# Minibinder interface on a Zixibacteria DUF721 domain

A binder at this site has to cover exposed leucines and aromatic rings while accommodating the lysines and arginines around them. Burying nonpolar surface is generally favorable, but burying a charge without a partner is costly. The target was a DUF721 domain-containing protein from an unclassified member of candidate division Zixibacteria, and the binder was a helical minibinder of 91 residues.

Target sequence: MGYTKAPESLSSVLGNLLKKRGWERKIKEFQALANWPKIVGPKVAENSKPVRIEGQKLFVRVENSVWKNELVFMQKEIKEKLNKSVNGEVIKDIIFVN

Starting binder: MDLKERLKKFLKEIAQELGEVIFKNVDPEKFEKFREFFSKSKNSKKYKEVARFYEKYLERLEKAKDEEELMRILRNFLELITILKNLKLDQ

This is the structural model for those sequences.
Amino acid sequence: MGYTKAPESLSSVLGNLLKKRGWERKIKEFQALANWPKIVGPKVAENSKPVRIEGQKLFVRVENSVWKNELVFMQKEIKEKLNKSVNGEVIKDIIFVN
Amino acid sequence: MDLKERLKKFLKEIAQELGEVIFKNVDPEKFEKFREFFSKSKNSKKYKEVARFYEKYLERLEKAKDEEELMRILRNFLELITILKNLKLDQ
Repeated sequence: MGYTKAPESLSSVLGNLLKKRGWERKIKEFQALANWPKIVGPKVAENSKPVRIEGQKLFVRVENSVWKNELVFMQKEIKEKLNKSVNGEVIKDIIFVN
Repeated sequence: MDLKERLKKFLKEIAQELGEVIFKNVDPEKFEKFREFFSKSKNSKKYKEVARFYEKYLERLEKAKDEEELMRILRNFLELITILKNLKLDQ
């Protein structure tokens, strides 16, 4: 039959998905977002909200200008810790927005 | 959209892509006929392994109630991908 073809194996199916989609990077991006509170600590986490990662830019909402200035000062350290926590370079820049 | 909703949307996207790869040359409606198709195939043992993984993934996704459960599903999927990636490099 030319119109039905069974999958070869679970390993082959998942391997094809890995090759085609770049899901590993997207998964690490979600993990980095979820790691924000433990990387920055509870006080900072109460006053900031990571929104998304897009084009290796982590967008973080911070409404308080004092906290925004503090986070800008620490952004290189935060970026390095987040990337280390997911064993990858998913973030090149952090963009703080209101 | 908060992180929980974005994560759930992504995990649903993974479910759709898994289904497309698994059923690439089969009727697009077979997600609803998934069990019937595999039980009638000559290679049903291999398909049962794939079906079991897929059913378990869908079940966990449907039952997940919070971000922590969704992240657990995501971490398990990443570990599986990493294992497969290492096996491919050894070949």

All structures and binding changes described here were predicted by a computational model, and none was observed experimentally. Each candidate was built on and compared with the parent sequence, meaning the best design up to that point. Mutations always refer to the binder.

## Helices 1 and 4 around target Trp23 and Ile27

The E13I, E20D, L78F candidate was predicted to bind less tightly than the parent sequence. In the parent, binder Glu13 only grazed target Trp23 and Lys26, binder Glu20 had no lasting contact, and binder Leu78 rested on target Ile27. The candidate could not be placed reliably on the target, so the loss could not be traced to any one mutation.

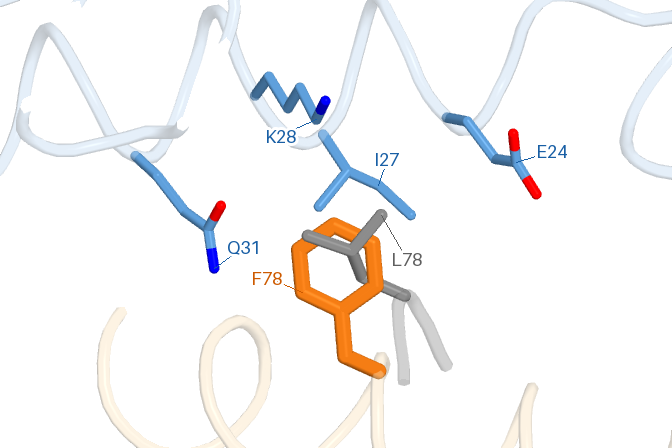
L78F near target Glu24, Ile27, Lys28 and Gln31, with the old side chain gray, the new one orange and target residues blue, as in all close-ups. Here and below, any dashes link polar atoms that lie close in one sampled model; the text counts only contacts that most of the models share.

Together, F10M, E17D and V26Q strongly disfavored binding in the model. Binder Phe10 had nestled among target Trp23, Lys26, Ile27 and Phe30, while binder Glu17 lay against target Trp23 and formed a salt bridge with Arg21. Binder Val26, in a loop, had no regular partner. No dependable pose emerged, but methionine lacks a flat ring and aspartate has less reach than glutamate, so either could have weakened the hold of helix 1.

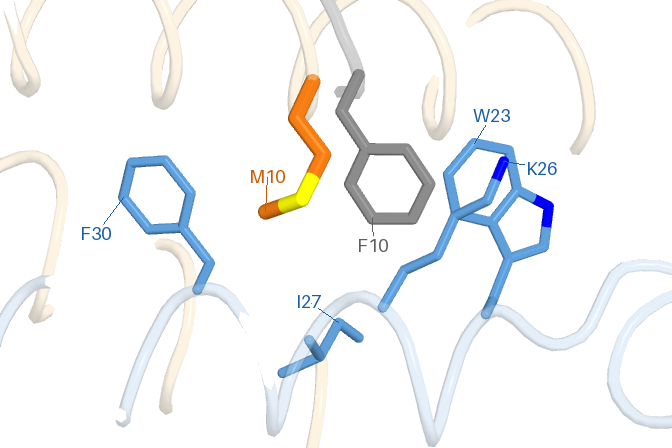
F10M beside target Trp23, Lys26, Ile27 and Phe30.

L18T was tried alone, and predicted binding held about steady. Binder Leu18 on helix 1 had only brushed target Leu14 and Leu17, whereas threonine settled against target Leu14 and Trp23. The pose shifted, bringing binder Ile22 onto target Leu14 but separating binder Phe77 from target Trp23 and Ile27, and binder Ile81 from target Leu18. Gains and losses may have cancelled, and the parent was retained.

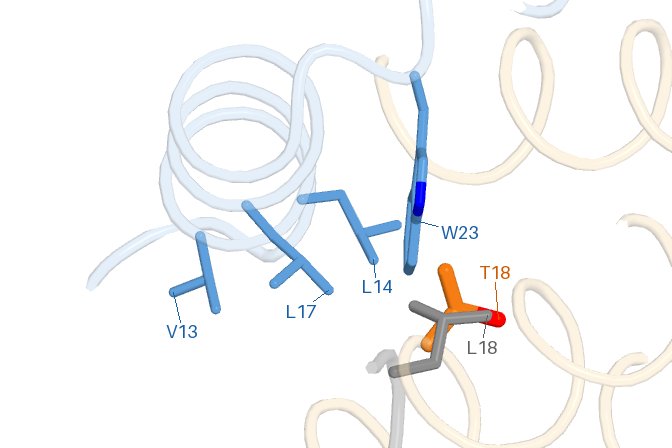
L18T with target Val13, Leu14, Leu17 and Trp23.

With L78W, the computed affinity rose. Leucine at this helix 4 position had reached only target Ile27, while the broad indole ring also covered target Leu18 and Glu24. As the pose adjusted, binder Val21 left target Leu17 and binder Lys85 lost its salt bridge to target Glu24. The wider packing apparently outweighed both losses, and this candidate became the parent sequence.

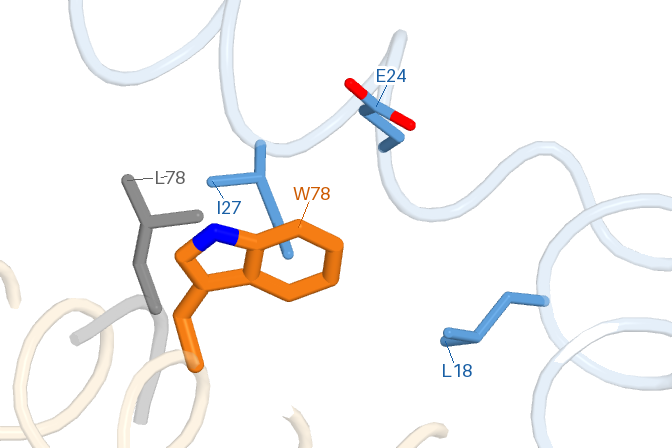
L78W against target Leu18, Glu24 and Ile27, with the old binder overlaid on the new pose.

## The ends of the helix 4 contact face and the target's loop edges

The F37P, M71F and K85M mutations jointly boosted predicted affinity. Binder Lys85, already without its salt bridge, had leaned on target Leu18, and methionine spread across target Ser11, Leu14, Gly15 and Leu18. An uncharged, flexible chain plausibly suited that largely nonpolar patch, although its effect was not isolated. Binder Phe71 kept the old methionine's contacts with target Phe30 and Ala34 but not Gln31, and position 37 on helix 2 stayed off the interface.

The pose moved, creating a salt bridge from binder Glu67 to target Lys49 and costing some packing by binder Leu3, Arg6 and Ile81. All three mutations were carried forward.

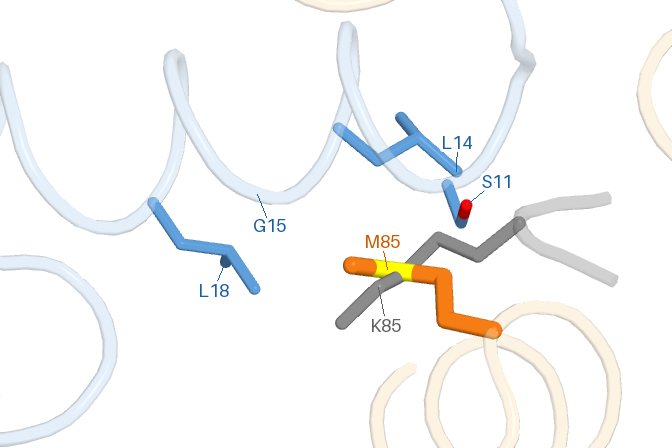
K85M over target Ser11, Leu14, Gly15 and Leu18.

Should the binder carry R6F, E29N and Y47F, the model indicated, its affinity would fall sharply. Binder Arg6 had hydrogen-bonded to the backbone of target Val51 and lain along Arg52. Phenylalanine cannot donate that bond, and it instead occupied the site formed by target Trp23, Lys26, Ile27 and Phe30. Binder Phe10 lost target Lys26 and Phe30, and binder Leu7 also left Phe30.

New contacts, including a salt bridge from binder Glu13 to target Arg21, did not compensate. Positions 29 and 47 had no steady contact before or after, so displacement of helix 1 by the new ring was the likeliest explanation. The parent stood.

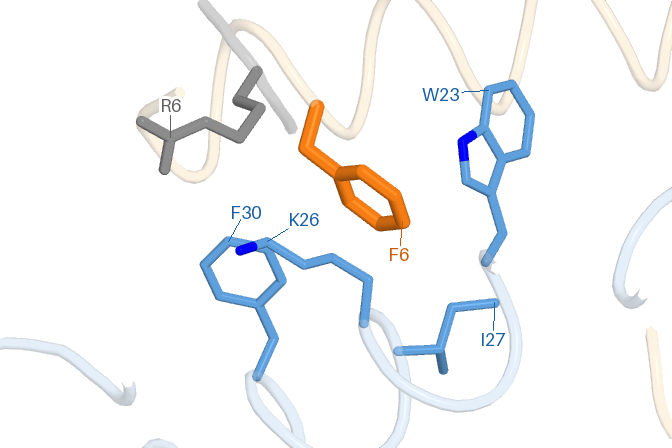
R6F among target Trp23, Lys26, Ile27 and Phe30, with the old binder superposed on the new pose.

The E29K, Y47I, F77L candidate was expected to bind about as well as the parent and did not replace it. Binder Phe77 had touched target Trp23 and Ile27, but leucine held neither, and positions 29 and 47 remained uninvolved. Binder Trp78 lost target Leu18 as binder Ile81 picked it up, and binder Leu3 regained target Leu33. The ring at 77 therefore seemed dispensable in this setting.

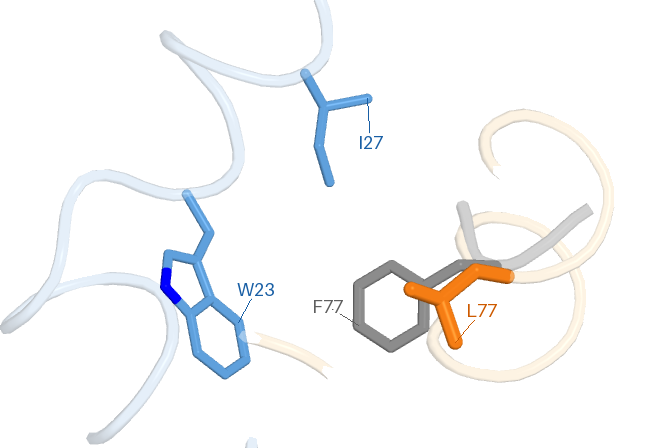
F77L near target Trp23 and Ile27.

## The target's leucine patch and the middle of the interface

In combination, I14F, V50L and W78N disfavored modelled binding and were dropped. Binder Phe14 added target Leu18 to the isoleucine's contact with Trp23, while Leu50 on helix 3 barely reached target Leu10, where valine had packed. Binder Asn78 hydrogen-bonded to target Gln31 but gave up the tryptophan's coverage of Leu18, Glu24 and Ile27. In the shifted pose, binder Phe71, Leu74 and Met85 also lost nonpolar contacts. An amide was probably poor compensation for that packing, though the other mutations may have contributed.

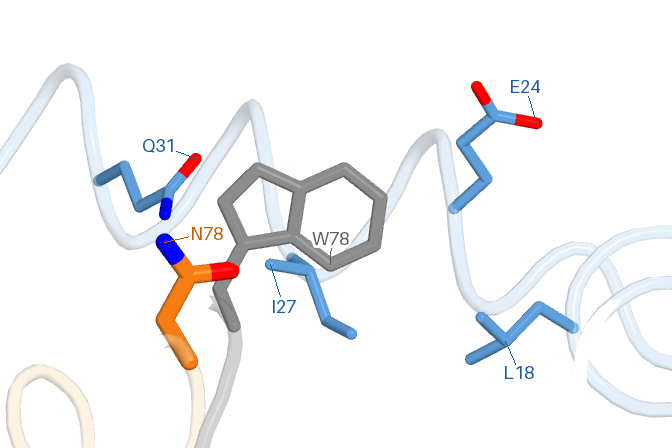
W78N with target Leu18, Glu24, Ile27 and Gln31.

When L7R, E17P and K46L were tried, binding dropped steeply, per the model. Binder Leu7 had sat on target Phe30, and binder Glu17 had paired with target Arg21 while touching Leu17 and Trp23. Binder Lys46 had no stable contact. The candidate gave no trustworthy pose and was discarded. Plausible causes were the charge introduced at a nonpolar contact and the proline, which cannot form a salt bridge and tends to break a helix.

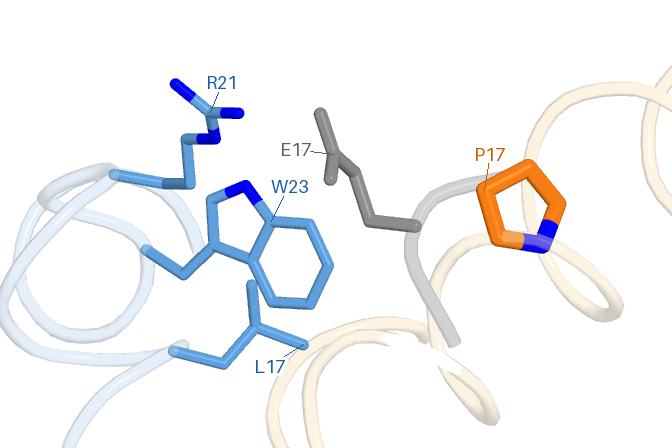
E17P near target Leu17, Arg21 and Trp23, with the variant placed on the earlier design's pose.

With L18T, E32A and I81L, predicted affinity rose, and the candidate became the parent sequence. Binder Thr18 packed on target Leu14, which leucine had only skimmed. Position 81 went the other way, from packing on target Leu14 to light contact with Leu14 and Leu18, and position 32 stayed clear of the target.

The pose changed so that binder Leu3, Glu13 and Val21 met target Leu33, Trp23 and Leu14, respectively, while binder Val50 left target Leu10 and binder Phe77 left Ile27. Since L18T alone had been neutral in an earlier parent, the gain may have depended on its companions or on the new background.

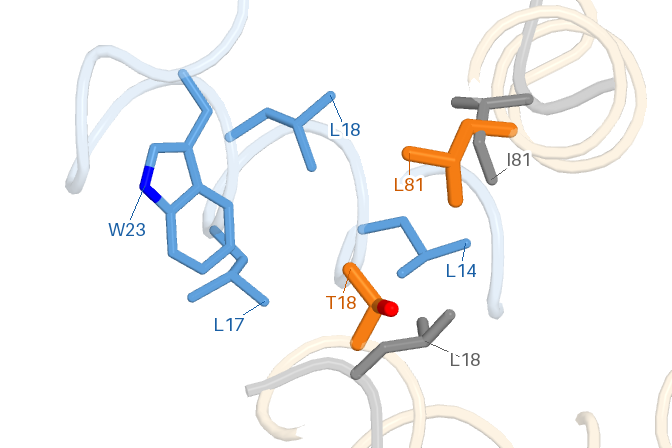
L18T and I81L around target Leu14, Leu17, Leu18 and Trp23.

The D2T, K33F and W78V mutations boosted computed affinity, and all were kept. Binder Phe33 on helix 2 reached target Ser9, where lysine had made no steady contact, and position 2 remained off the interface. Binder Val78 kept target Ile27 but relinquished Leu18 and Glu24, and binder Leu74 also lost Ile27. The contacts did not readily explain the gain, though the result suggested that position 78 no longer needed a large ring.

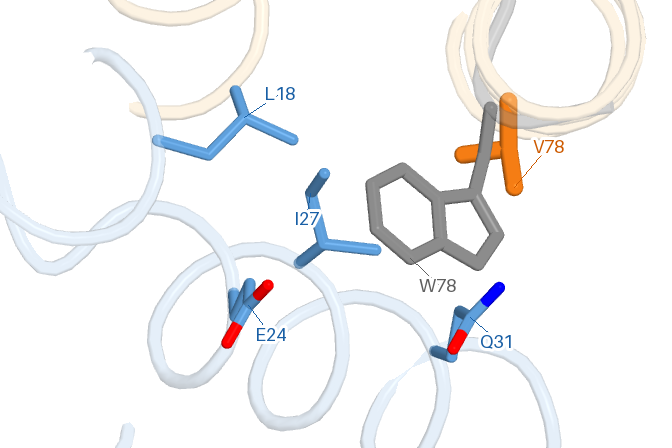
W78V beside target Leu18, Glu24, Ile27 and Gln31.

## Helix 2, its preceding loop and the interface rim

Should the binder carry K30L, its predicted affinity would hold about steady. Binder Lys30, in the loop, had just grazed target Pro7, and leucine found no lasting partner. A nonpolar side chain presumably gained little with nothing to pack against, and the parent was unchanged.

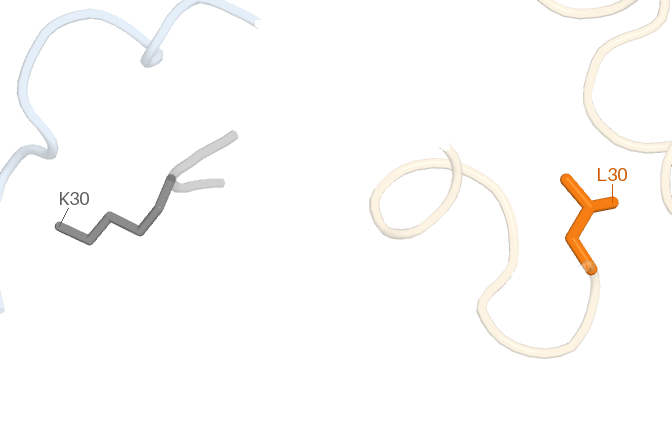
K30L with the old binder overlaid on the new pose and no target residue close enough to draw.

The V26Y, F33Y, F71Y candidate was predicted to bind about as well as the parent, which was retained. Binder Tyr71 lay on target Leu33 and Ala34 just as phenylalanine had, suggesting room for a hydroxyl. Binder Tyr33 lost the contact with target Ser9, and position 26 still had none. The Ser9 contact thus seemed a doubtful explanation for the earlier gain.

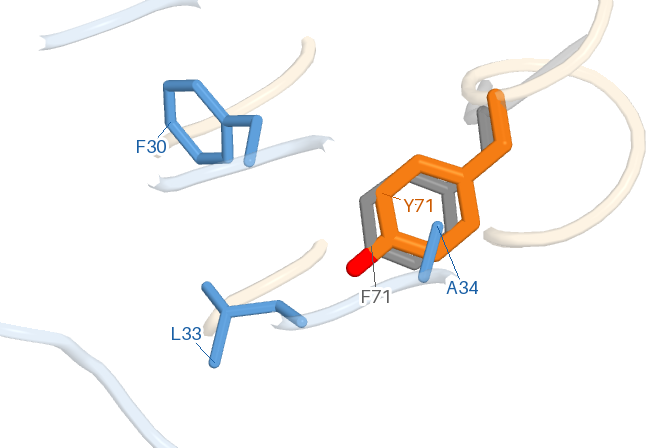
F71Y near target Phe30, Leu33 and Ala34.

E29S, K30E and E67Q together had a roughly neutral influence on modelled binding and were not adopted. Neither new loop residue engaged the target. Binder Gln67 lost the salt bridge to target Lys49, and the hydrogen bond from binder Arg6 to target Val51 also disappeared. These peripheral polar links appeared to contribute little, perhaps because water competes for them.

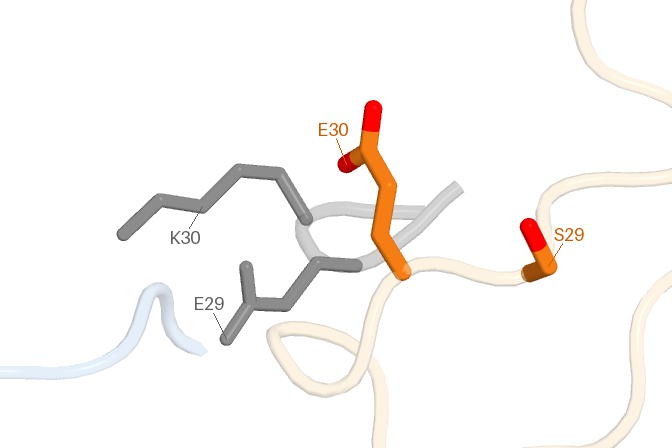
K30E and E29S, with the old binder superposed on the new pose and no target residue near enough to show.

With E29F, F34L and E67L tried together, binding fell heavily, per the model, and the parent stayed. Binder Phe34 had packed on target Leu10, binder Glu67 had paired with target Lys49, and binder Glu29 had been free. No reliable pose was found. Because that salt bridge had just proved expendable, losing the ring at 34 or exposing new hydrophobic groups seemed the more likely cause.

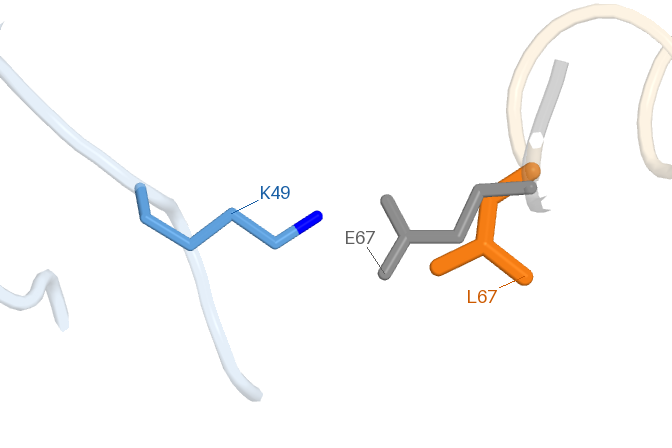
E67L near target Lys49, with the variant placed on the earlier design's pose.

## Helix 1 and helix 2 contacts

With F10I, E17Y and F33L, the expected affinity fell far below the parent's. Binder Phe10 had filled its site among target Trp23, Lys26, Ile27 and Phe30, binder Glu17 had engaged target Arg21 and Trp23, and binder Phe33 had touched target Ser9. The model could not settle on a pose, and the candidate was set aside. As with F10M and E17D, the ring at 10 and the glutamate at 17 were lost together, so their contributions could not be separated.

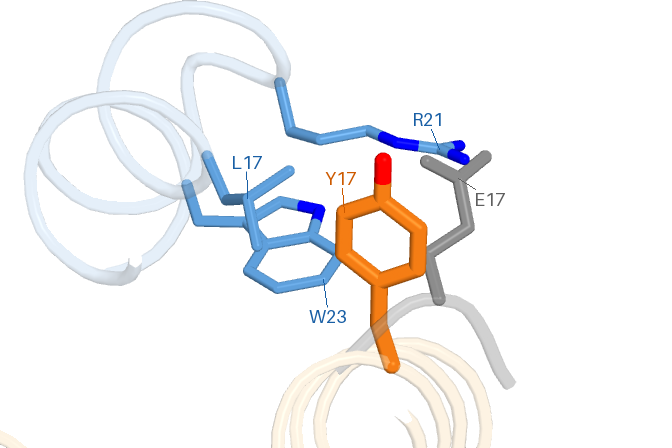
E17Y beside target Leu17, Arg21 and Trp23.

## The complete interface

The best design came from the D2T, K33F, W78V step and also carried L18T, E32A, F37P, M71F, I81L and K85M. Its interface was modelled with confidence, and it was predicted to bind far better than the starting design.

Final binder: MTLKERLKKFLKEIAQETGEVIFKNVDPEKFAFFREPFSKSKNSKKYKEVARFYEKYLERLEKAKDEEELFRILRNFVELLTILMNLKLDQ

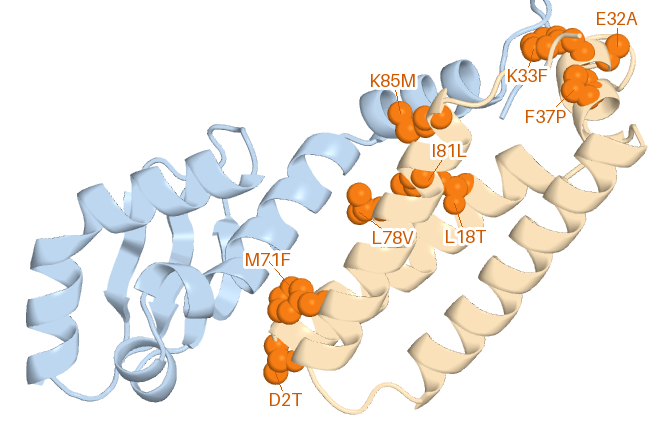
The final complex, with the target pale blue, the binder pale orange and side chains that differ from the start as orange spheres.

The predictions favored a mostly nonpolar face built from helices 1 and 4. On helix 1, they supported Phe10 among target Trp23, Lys26, Ile27 and Phe30, leucines at 3 and 7 on target Phe30, and Ile14 on target Trp23. Binder Glu13 and Glu17 supplied negative charge for target Arg21. Every candidate that replaced Glu17 or Phe10 was predicted to be far worse, though each carried other mutations.

The target's Leu10, Leu14 and Leu18 were best met by nonpolar packing from binder Val21, Ile22, Phe34, Phe38, Leu81, Leu84 and Met85, helped by the small Thr18. Position 71 accepted phenylalanine or tyrosine against target Leu33 and Ala34. Position 78 appeared to want a hydrophobic side chain on target Ile27, with tryptophan and valine each favored in its own background, although phenylalanine appeared in a weaker candidate.

The loop at 26 to 30 and the salt bridge to target Lys49 offered little predicted benefit. With the caution that these changes came in groups, the predictions argued against an aromatic in place of Arg6, a charge at 7, proline within helix 1, a smaller side chain at 34 and a polar amide at 78.